Mutating a nanobody against a DUF2188 domain-containing protein

The target is a DUF2188 domain-containing protein from Mycoplasmatota.

Target sequence: MAEKEKVLEVKDKEAKELAAVWHVSQHPDGWKVIRQGGVKAIKTFDTQKEAIEYAKQLAKNNEGRYLIHSQKGKIRAGQSFKDK

Starting nanobody sequence: EVQLVESGGGVVQPGGSLRLSCAASGFTISSYNMYWYRQAAGIERELIASIYSDGWIDYVDSVKGRFTISRDNSENTMYLQMNSLRAEDTGLYYCAKNLYPDDYGIFYLEPEYLVWGQGTLVTVSS

Predicted starting complex, target first:
Amino acid sequence: MAEKEKVLEVKDKEAKELAAVWHVSQHPDGWKVIRQGGVKAIKTFDTQKEAIEYAKQLAKNNEGRYLIHSQKGKIRAGQSFKDK
Amino acid sequence: EVQLVESGGGVVQPGGSLRLSCAASGFTISSYNMYWYRQAAGIERELIASIYSDGWIDYVDSVKGRFTISRDNSENTMYLQMNSLRAEDTGLYYCAKNLYPDDYGIFYLEPEYLVWGQGTLVTVSS
Repeated sequence: MAEKEKVLEVKDKEAKELAAVWHVSQHPDGWKVIRQGGVKAIKTFDTQKEAIEYAKQLAKNNEGRYLIHSQKGKIRAGQSFKDK
Repeated sequence: EVQLVESGGGVVQPGGSLRLSCAASGFTISSYNMYWYRQAAGIERELIASIYSDGWIDYVDSVKGRFTISRDNSENTMYLQMNSLRAEDTGLYYCAKNLYPDDYGIFYLEPEYLVWGQGTLVTVSS
């Protein structure tokens, strides 16, 4: 809902520039994706697979990374799309 | 031969500081994600700090603001500066890297996918 603020909007930015890092973790109603440094989930999903695919696309499009958390909150895996 | 050798552990009072070193050989540290883990008695190893090949750094909440990970690529050495140490920071500290090169950028943090050093003991005690 910071609706497209960085997609098409150049002028109306309130959030600080955030690292291109997304976290996939469990949510009471499924799974959530949240950008590192953000205050709320970008989106929630019924399954981990859906959340991972969403975070993967965000990381890929921004040459960033996503990190997958276990149910206990520990980072178990991830993928980096940094151009080498 | 790939090796990671930690040093700098010791006994320190609460509130004190220590600097750990992880000297690497057999590979270039800037080409890999590098990690610090710690293990307190009776607890599984815990990731506490990461420095990625592209320079991105992350910490777990319990050490954020007190610990600083860094590396010196010319000395092929990673560091962990630990300030404001607390009793709960007591444990065996390991450096680690991913076992395989960054293939498609995918990495796993299960112990069998990491190369480990021998560990250096940190004791925070009055």

Nothing here rests on measurement; every structure and every effect on binding is a computed prediction.

The first variant carries Leu109Ser, in the binder's CDR3 loop, and ranks far worse than the starting design. Leu109 rests against the target's Ile75 and Arg76, and its backbone forms a hydrogen bond with that of Arg76. Serine could in principle keep that bond, but it is small and polar, so the likely cost is lost hydrophobic packing. The variant cannot be placed reliably on the target, and the starting design remains the running best.

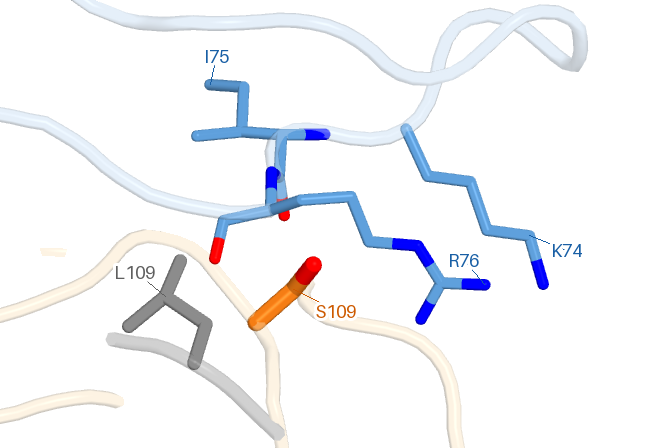
Leu109Ser overlaid on the earlier pose, with the old side chain in gray, the new one in orange, and target residues Lys74, Ile75 and Arg76 in blue. Dashes in these pictures mark polar contacts in a single prediction; the text goes by what most predictions agree on, which may be fewer bonds.

Pairing Trp56Gly in CDR2 with Glu110Asp in CDR3 is predicted to weaken binding. In the running best, Trp56 lies against the target's Val21, Gln36, Arg65 and Leu67, while Glu110 forms a salt bridge with its Arg76. One mutation removes a large ring and the other shortens an acidic side chain. The modelled complex is uncertain, and this variant alone cannot separate their effects.

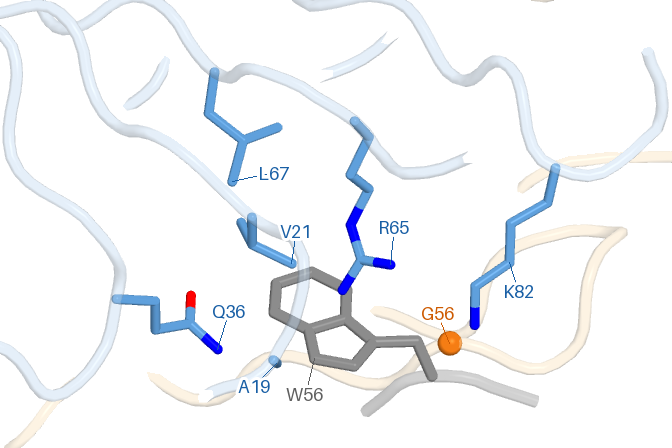
Trp56Gly, with target residues including Val21, Gln36, Arg65 and Leu67.

With Phe107Gln, in CDR3, predicted affinity is far lower. Phe107 pairs its backbone with the target's Gly78 and lays its ring over Leu67, Ala77, Gly78 and Gln79, all in target strands. A glycine in a strand leaves an open patch that a flat ring can cover. Flexible, polar glutamine probably covers it poorly, and no dependable binding mode emerges.

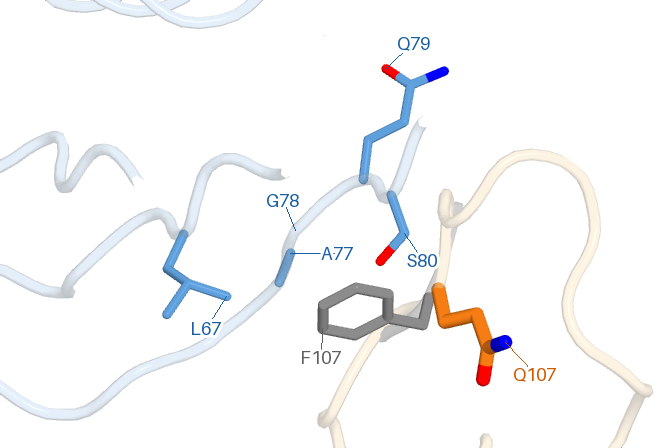
Phe107Gln overlaid on the earlier pose, beside the target's Leu67 and Ala77 through Ser80.

Phe107Arg, at the same position, ranks far worse than the running best. Arginine is large and ends in a flat group, but that group is charged and sits on a flexible chain. Its position is uncertain, yet the result suggests that bulk alone cannot replace the phenyl ring over the target's Gly78.

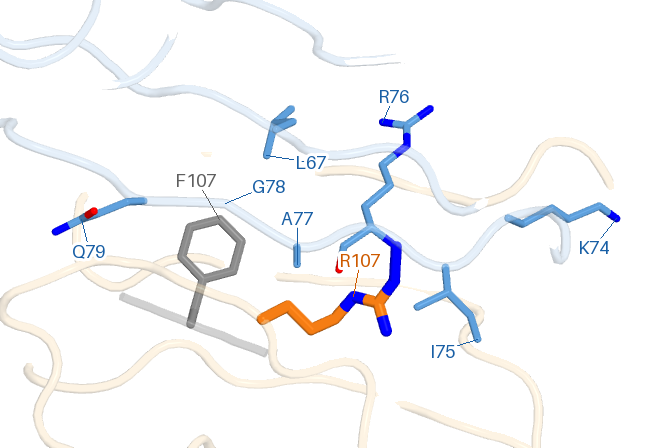
Phe107Arg, with the target's Leu67 and Lys74 through Gln79.

The CDR3 combination of Gly105Gln and Phe107Asn is predicted to diminish binding greatly. Gly105 makes a main-chain hydrogen bond with the target's Ser80, on the same strand that Phe107 covers. The variant has no trustworthy pose to compare. Losing the ring could be enough to explain the outcome, so little can be concluded about glutamine at position 105.

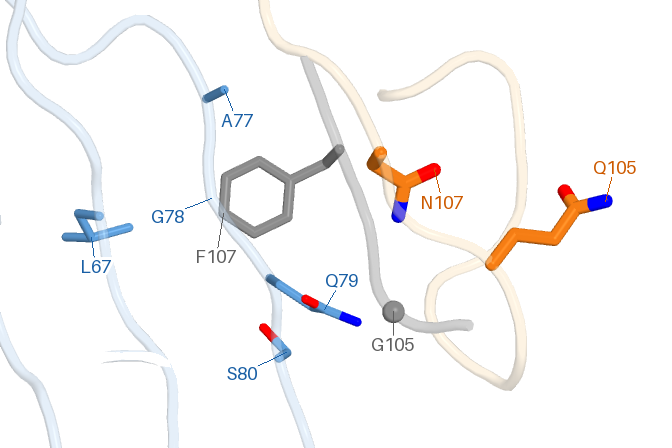
Gly105Gln and Phe107Asn overlaid on the earlier pose, near the target's Leu67 and Ala77 through Ser80.

Trp56Gly on its own ranks about the same as the running best and is not carried forward. Glycine gives up the tryptophan's packing and only grazes the target's Arg65. That arginine changes partners on the binder, losing its salt bridge with Asp54 but gaining one with Asp58 and a hydrogen bond to the backbone of Ile57, which may compensate. The earlier decline with Trp56Gly and Glu110Asp therefore seems to involve Glu110Asp, either alone or in combination.

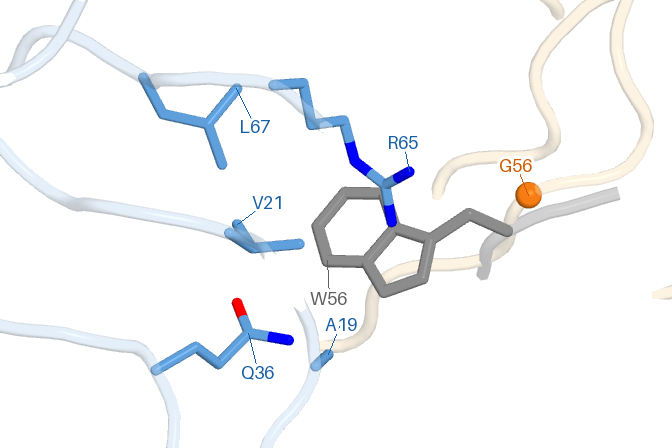
Trp56Gly, with target residues Ala19, Val21, Gln36, Arg65 and Leu67.

Tyr104Gly, in CDR3, is predicted to strengthen binding greatly. Tyr104 bonds to the target's Gln79 through its backbone, and glycine keeps that hydrogen bond. Further along the loop, Leu109 takes over from Phe107 in contacting the target's Ala77, Glu110 gains packing against its Arg76, and Gly105 loses the bond to its Ser80. Glycine permits backbone angles that are difficult for other residues, so it may let the loop settle more comfortably along the strand. This variant becomes the running best.

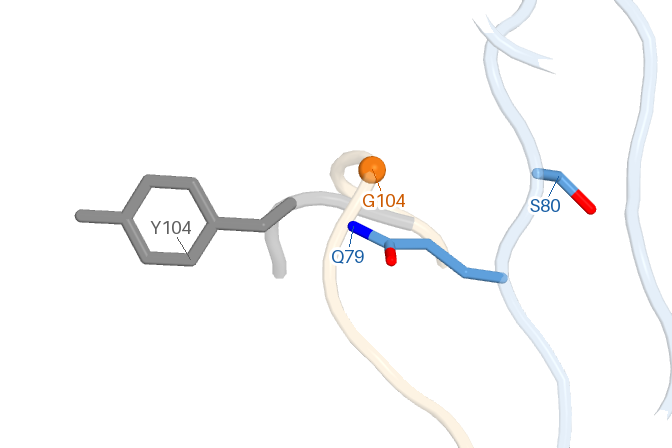
Tyr104Gly, next to the target's Gln79 and Ser80.

Adding Tyr108Val to this design leaves predicted affinity essentially unchanged. Tyr108, in CDR3, leans on the target's Ala77, whereas the smaller valine only brushes Arg76 and Ala77. Packing against Ala77 also passes from the binder's Leu109 back to Phe107. The ring at position 108 appears dispensable, but with no clear gain from valine, tyrosine stays.

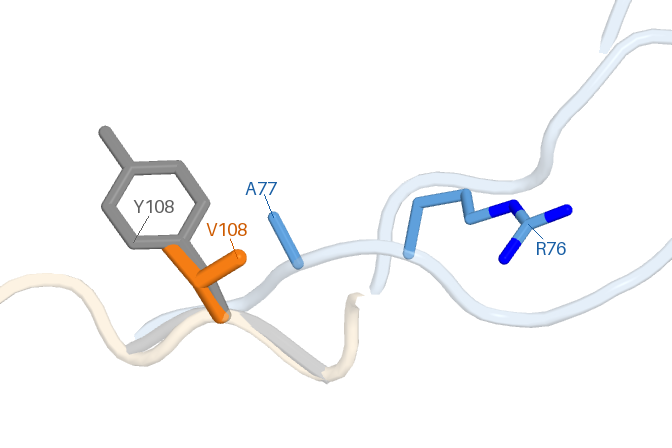
Tyr108Val, next to the target's Arg76 and Ala77.

The CDR2 mutation Tyr52Arg ranks far worse than the running best. Tyr52 sits against the target's Arg65, and an aromatic ring is a good neighbor for an arginine side chain. The mutation would bring a second positive charge to that spot. Repulsion is a plausible cause, although the complex is modelled too uncertainly to show it.

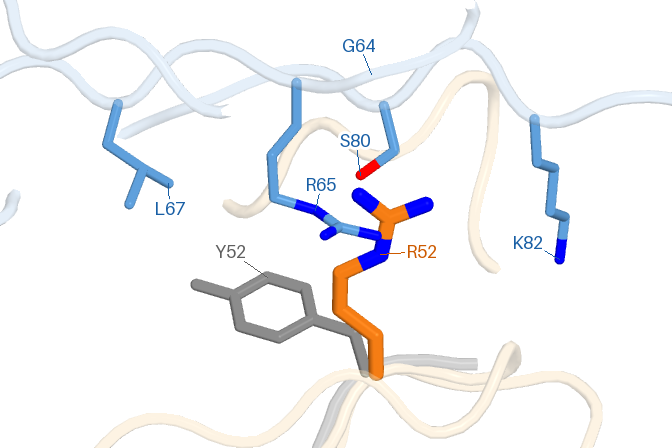
Tyr52Arg overlaid on the earlier pose, with target residues including Arg65, Leu67 and Lys82.

For Phe107Leu, predicted affinity is much lower, and the binder finds no well-defined placement. In the running best, the phenyl ring covers the target's Leu67, Gly78 and Gln79. Leucine preserves hydrophobic character but is branched and smaller, which suggests that this patch needs a broad, flat face as well as a nonpolar one.

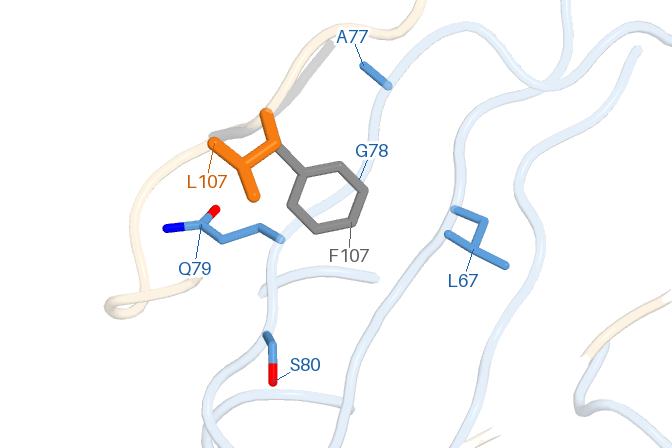
Phe107Leu, with the target's Leu67 and Ala77 through Ser80.

Leu109Gly is predicted to weaken binding severely. The leucine now contacts the target's Ile75, Arg76 and Ala77, and glycine has no side chain to do so. It may also loosen the backbone that pairs with Arg76. No reliable pose results, and together with the serine variant this points to a need for nonpolar bulk at position 109.

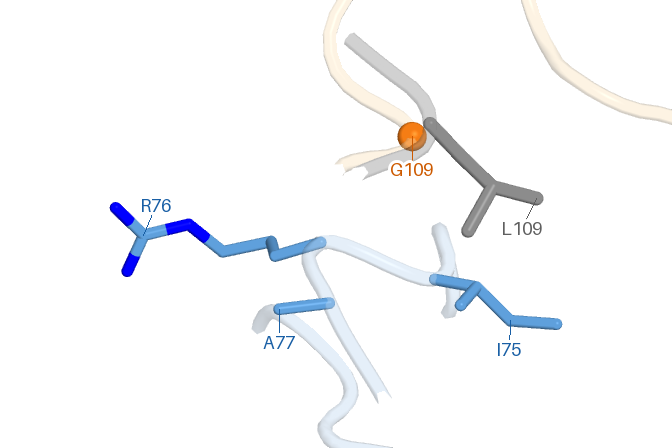
Leu109Gly, with target residues Ile75, Arg76 and Ala77.

The variant with Phe107Glu ranks far worse. Although the target offers several basic residues around the site, the patch under the ring, formed by Leu67, Gly78 and Gln79, is uncharged. A carboxylate there would probably shed water with little in return, though its actual contacts cannot be assigned with confidence.

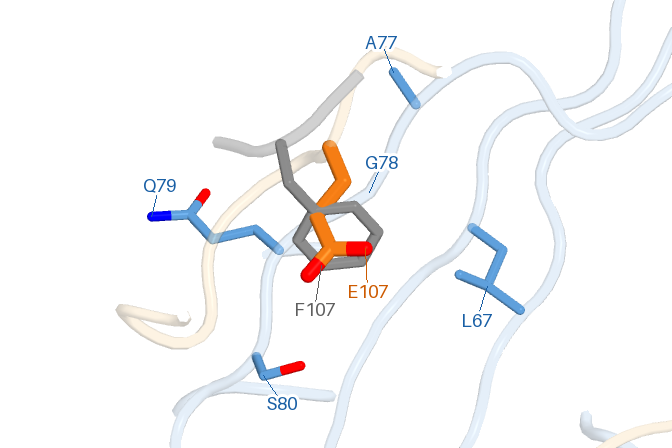
Phe107Glu overlaid on the earlier pose, beside the target's Leu67 and Ala77 through Ser80.

Ile106Gln, in CDR3, makes little difference to predicted affinity. Isoleucine packs against the target's Gln79, while glutamine makes only glancing contact with Tyr66, Ile68 and Ala77 through Gln79. The binder's Phe107 replaces Leu109 against Ala77, and Glu110 loses its packing on the target's Arg76. Position 106 seems to accept a polar side chain much more readily than position 107, but the running best keeps isoleucine.

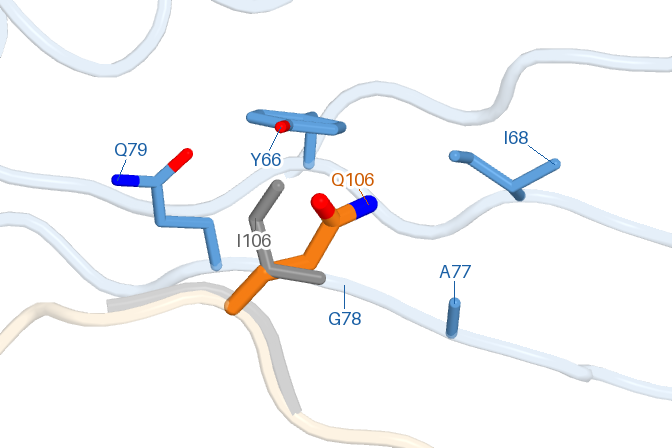
Ile106Gln, with target residues Tyr66, Ile68, Ala77, Gly78 and Gln79.

Together, Asp54Gly in CDR2 and Phe107Arg in CDR3 are predicted to diminish binding sharply. Asp54 forms a salt bridge with the target's Arg65 and lies against its Lys82, and glycine removes the side chain involved. The variant has no convincing pose. Because Phe107Arg was already very damaging alone in the starting design, the cost of Asp54Gly remains unknown.

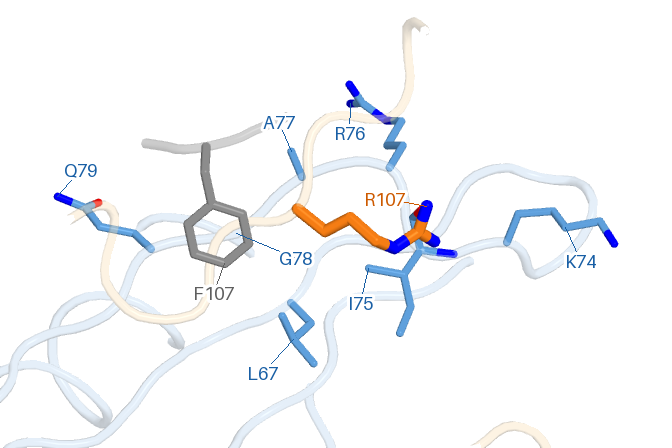
Phe107Arg overlaid on the earlier pose, with the target's Leu67 and Lys74 through Gln79.

Phe107Tyr is predicted to boost binding. Tyrosine keeps the backbone pairing with the target's Gly78 and the packing over Gly78 and Gln79, and it adds a hydrogen bond to Ser80. The ring no longer packs against the target's Leu67, and the binder's Tyr52 loses its packing on Arg65. The gain plausibly comes from retaining a flat aromatic face while offering a hydroxyl to a polar neighbor. The running best now carries Tyr104Gly and Phe107Tyr.

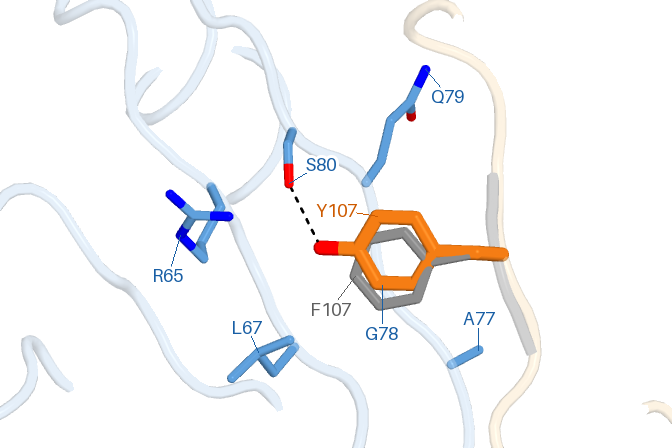
Phe107Tyr, with the target's Arg65, Leu67 and Ala77 through Ser80.

A variant combining Asp54Gln in CDR2 with Asp102Ser in CDR3 ranks far worse. Gln54 stays against the target's Lys82 and forms hydrogen bonds to its backbone and to Ser80, but lacks the salt bridge with Arg65. Asp102 only skims the target's Ser80 and Lys84, and serine makes no lasting contact. The binder shifts: its Asp58 picks up Arg65, Trp56 leaves the target's Gln36 and Leu67, and Tyr107 loses its bond to Ser80. Removing two negative charges near a basic surface may be responsible, though neither mutation is tested alone.

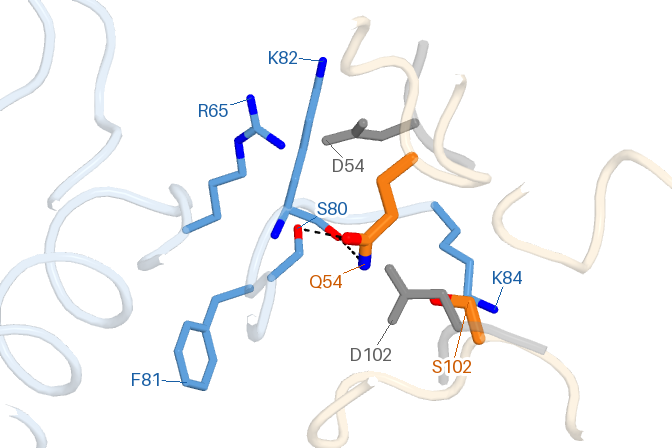
Asp54Gln and Asp102Ser, with target residues Arg65, Ser80, Phe81, Lys82 and Lys84.

With Tyr100Lys and Gly105Asn, both in CDR3, predicted affinity is higher. Neither tyrosine nor lysine at position 100 touches the target consistently, and Asn105, like the glycine before it, only brushes the target's Gly78 and Gln79. The binder's Tyr52 regains its packing against Arg65, but the contacts at the mutated positions do not explain the improvement. Both mutations join the running best, with the credit unassigned.

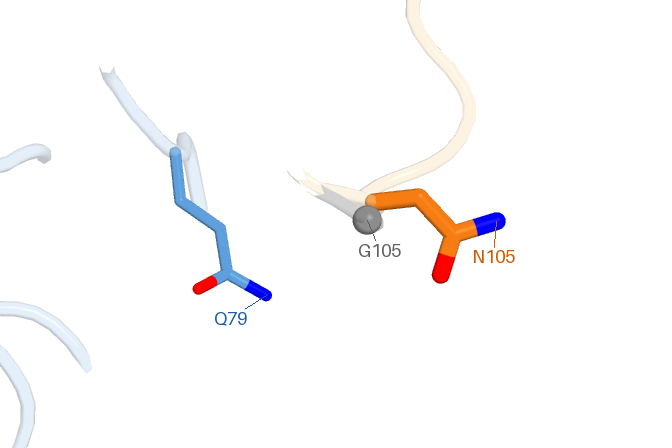
Gly105Asn, beside the target's Gln79.

Introducing Tyr107Thr with Glu110Asp is predicted to weaken binding greatly. Threonine keeps the backbone pairing with the target's Gly78 and adds another hydrogen bond to that backbone, but the ring's packing and the bond to Ser80 disappear. Asp110 holds the salt bridge with the target's Arg76 without packing against it. The binder's Leu109 also comes away from Ile75 and Ala77, while Ile106 gains contact with Ala77. The two mutations cannot be separated here, but the result suggests that polar bonds do not make up for lost packing along this strand. Neither is kept.

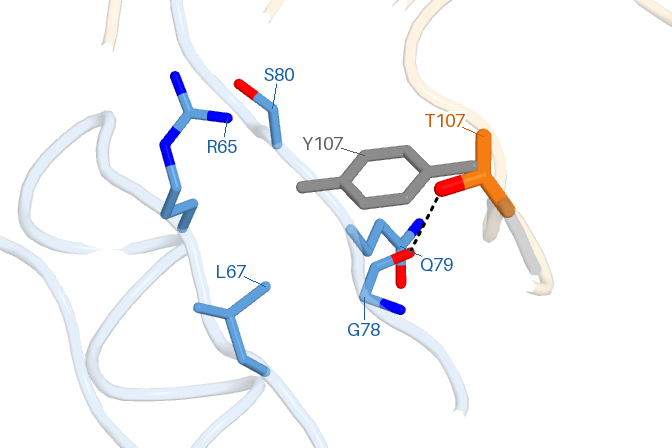
Tyr107Thr, with target residues Arg65, Leu67, Gly78, Gln79 and Ser80.

The best design overall carries Tyr100Lys, Tyr104Gly, Gly105Asn and Phe107Tyr. It ranks far better than the starting design, and its interface is predicted with confidence.

Final nanobody sequence: EVQLVESGGGVVQPGGSLRLSCAASGFTISSYNMYWYRQAAGIERELIASIYSDGWIDYVDSVKGRFTISRDNSENTMYLQMNSLRAEDTGLYYCAKNLKPDDGNIYYLEPEYLVWGQGTLVTVSS

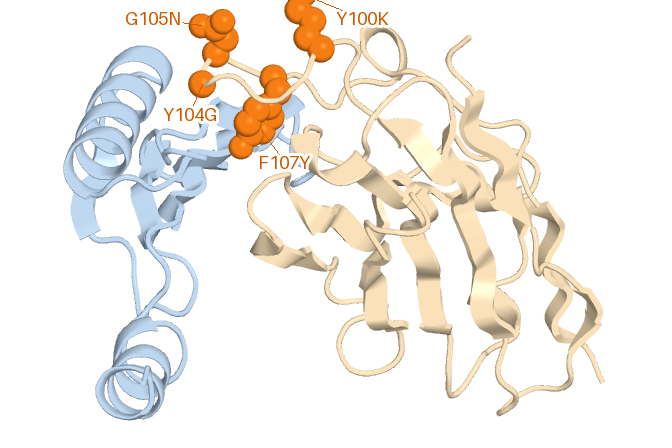
The whole final complex, with the target in pale blue, the binder in pale orange, and side chains that differ from the start as orange spheres.

The predictions favor a binder whose CDR3 runs along the target strand from Arg76 to Ser80, pairing backbone to backbone through binder positions 107 and 109. Position 107 calls for a flat aromatic ring, with tyrosine preferred over phenylalanine, and position 109 for a hydrophobic side chain such as leucine. Glycine is strongly favored over tyrosine at position 104, where the contact is through the backbone. Lys100 and Asn105 are favored as a pair, for reasons that remain unclear.

Around this core, the favored design meets the target's positive charges with acidic side chains: binder Asp54 with target Arg65 and Lys82, Glu110 with Arg76, and the unvaried framework residue Glu44 with Lys72 and Lys74. Support for keeping Asp54 and Glu110 comes only from paired mutations. The binder's Tyr52 is best kept against Arg65, while positions 56, 106 and 108 each tolerate the one replacement tried. The changes to avoid, according to the predictions, are a nonaromatic residue at 107, serine or glycine at 109, arginine at 52, and the joint loss of the acids at 54 and 102.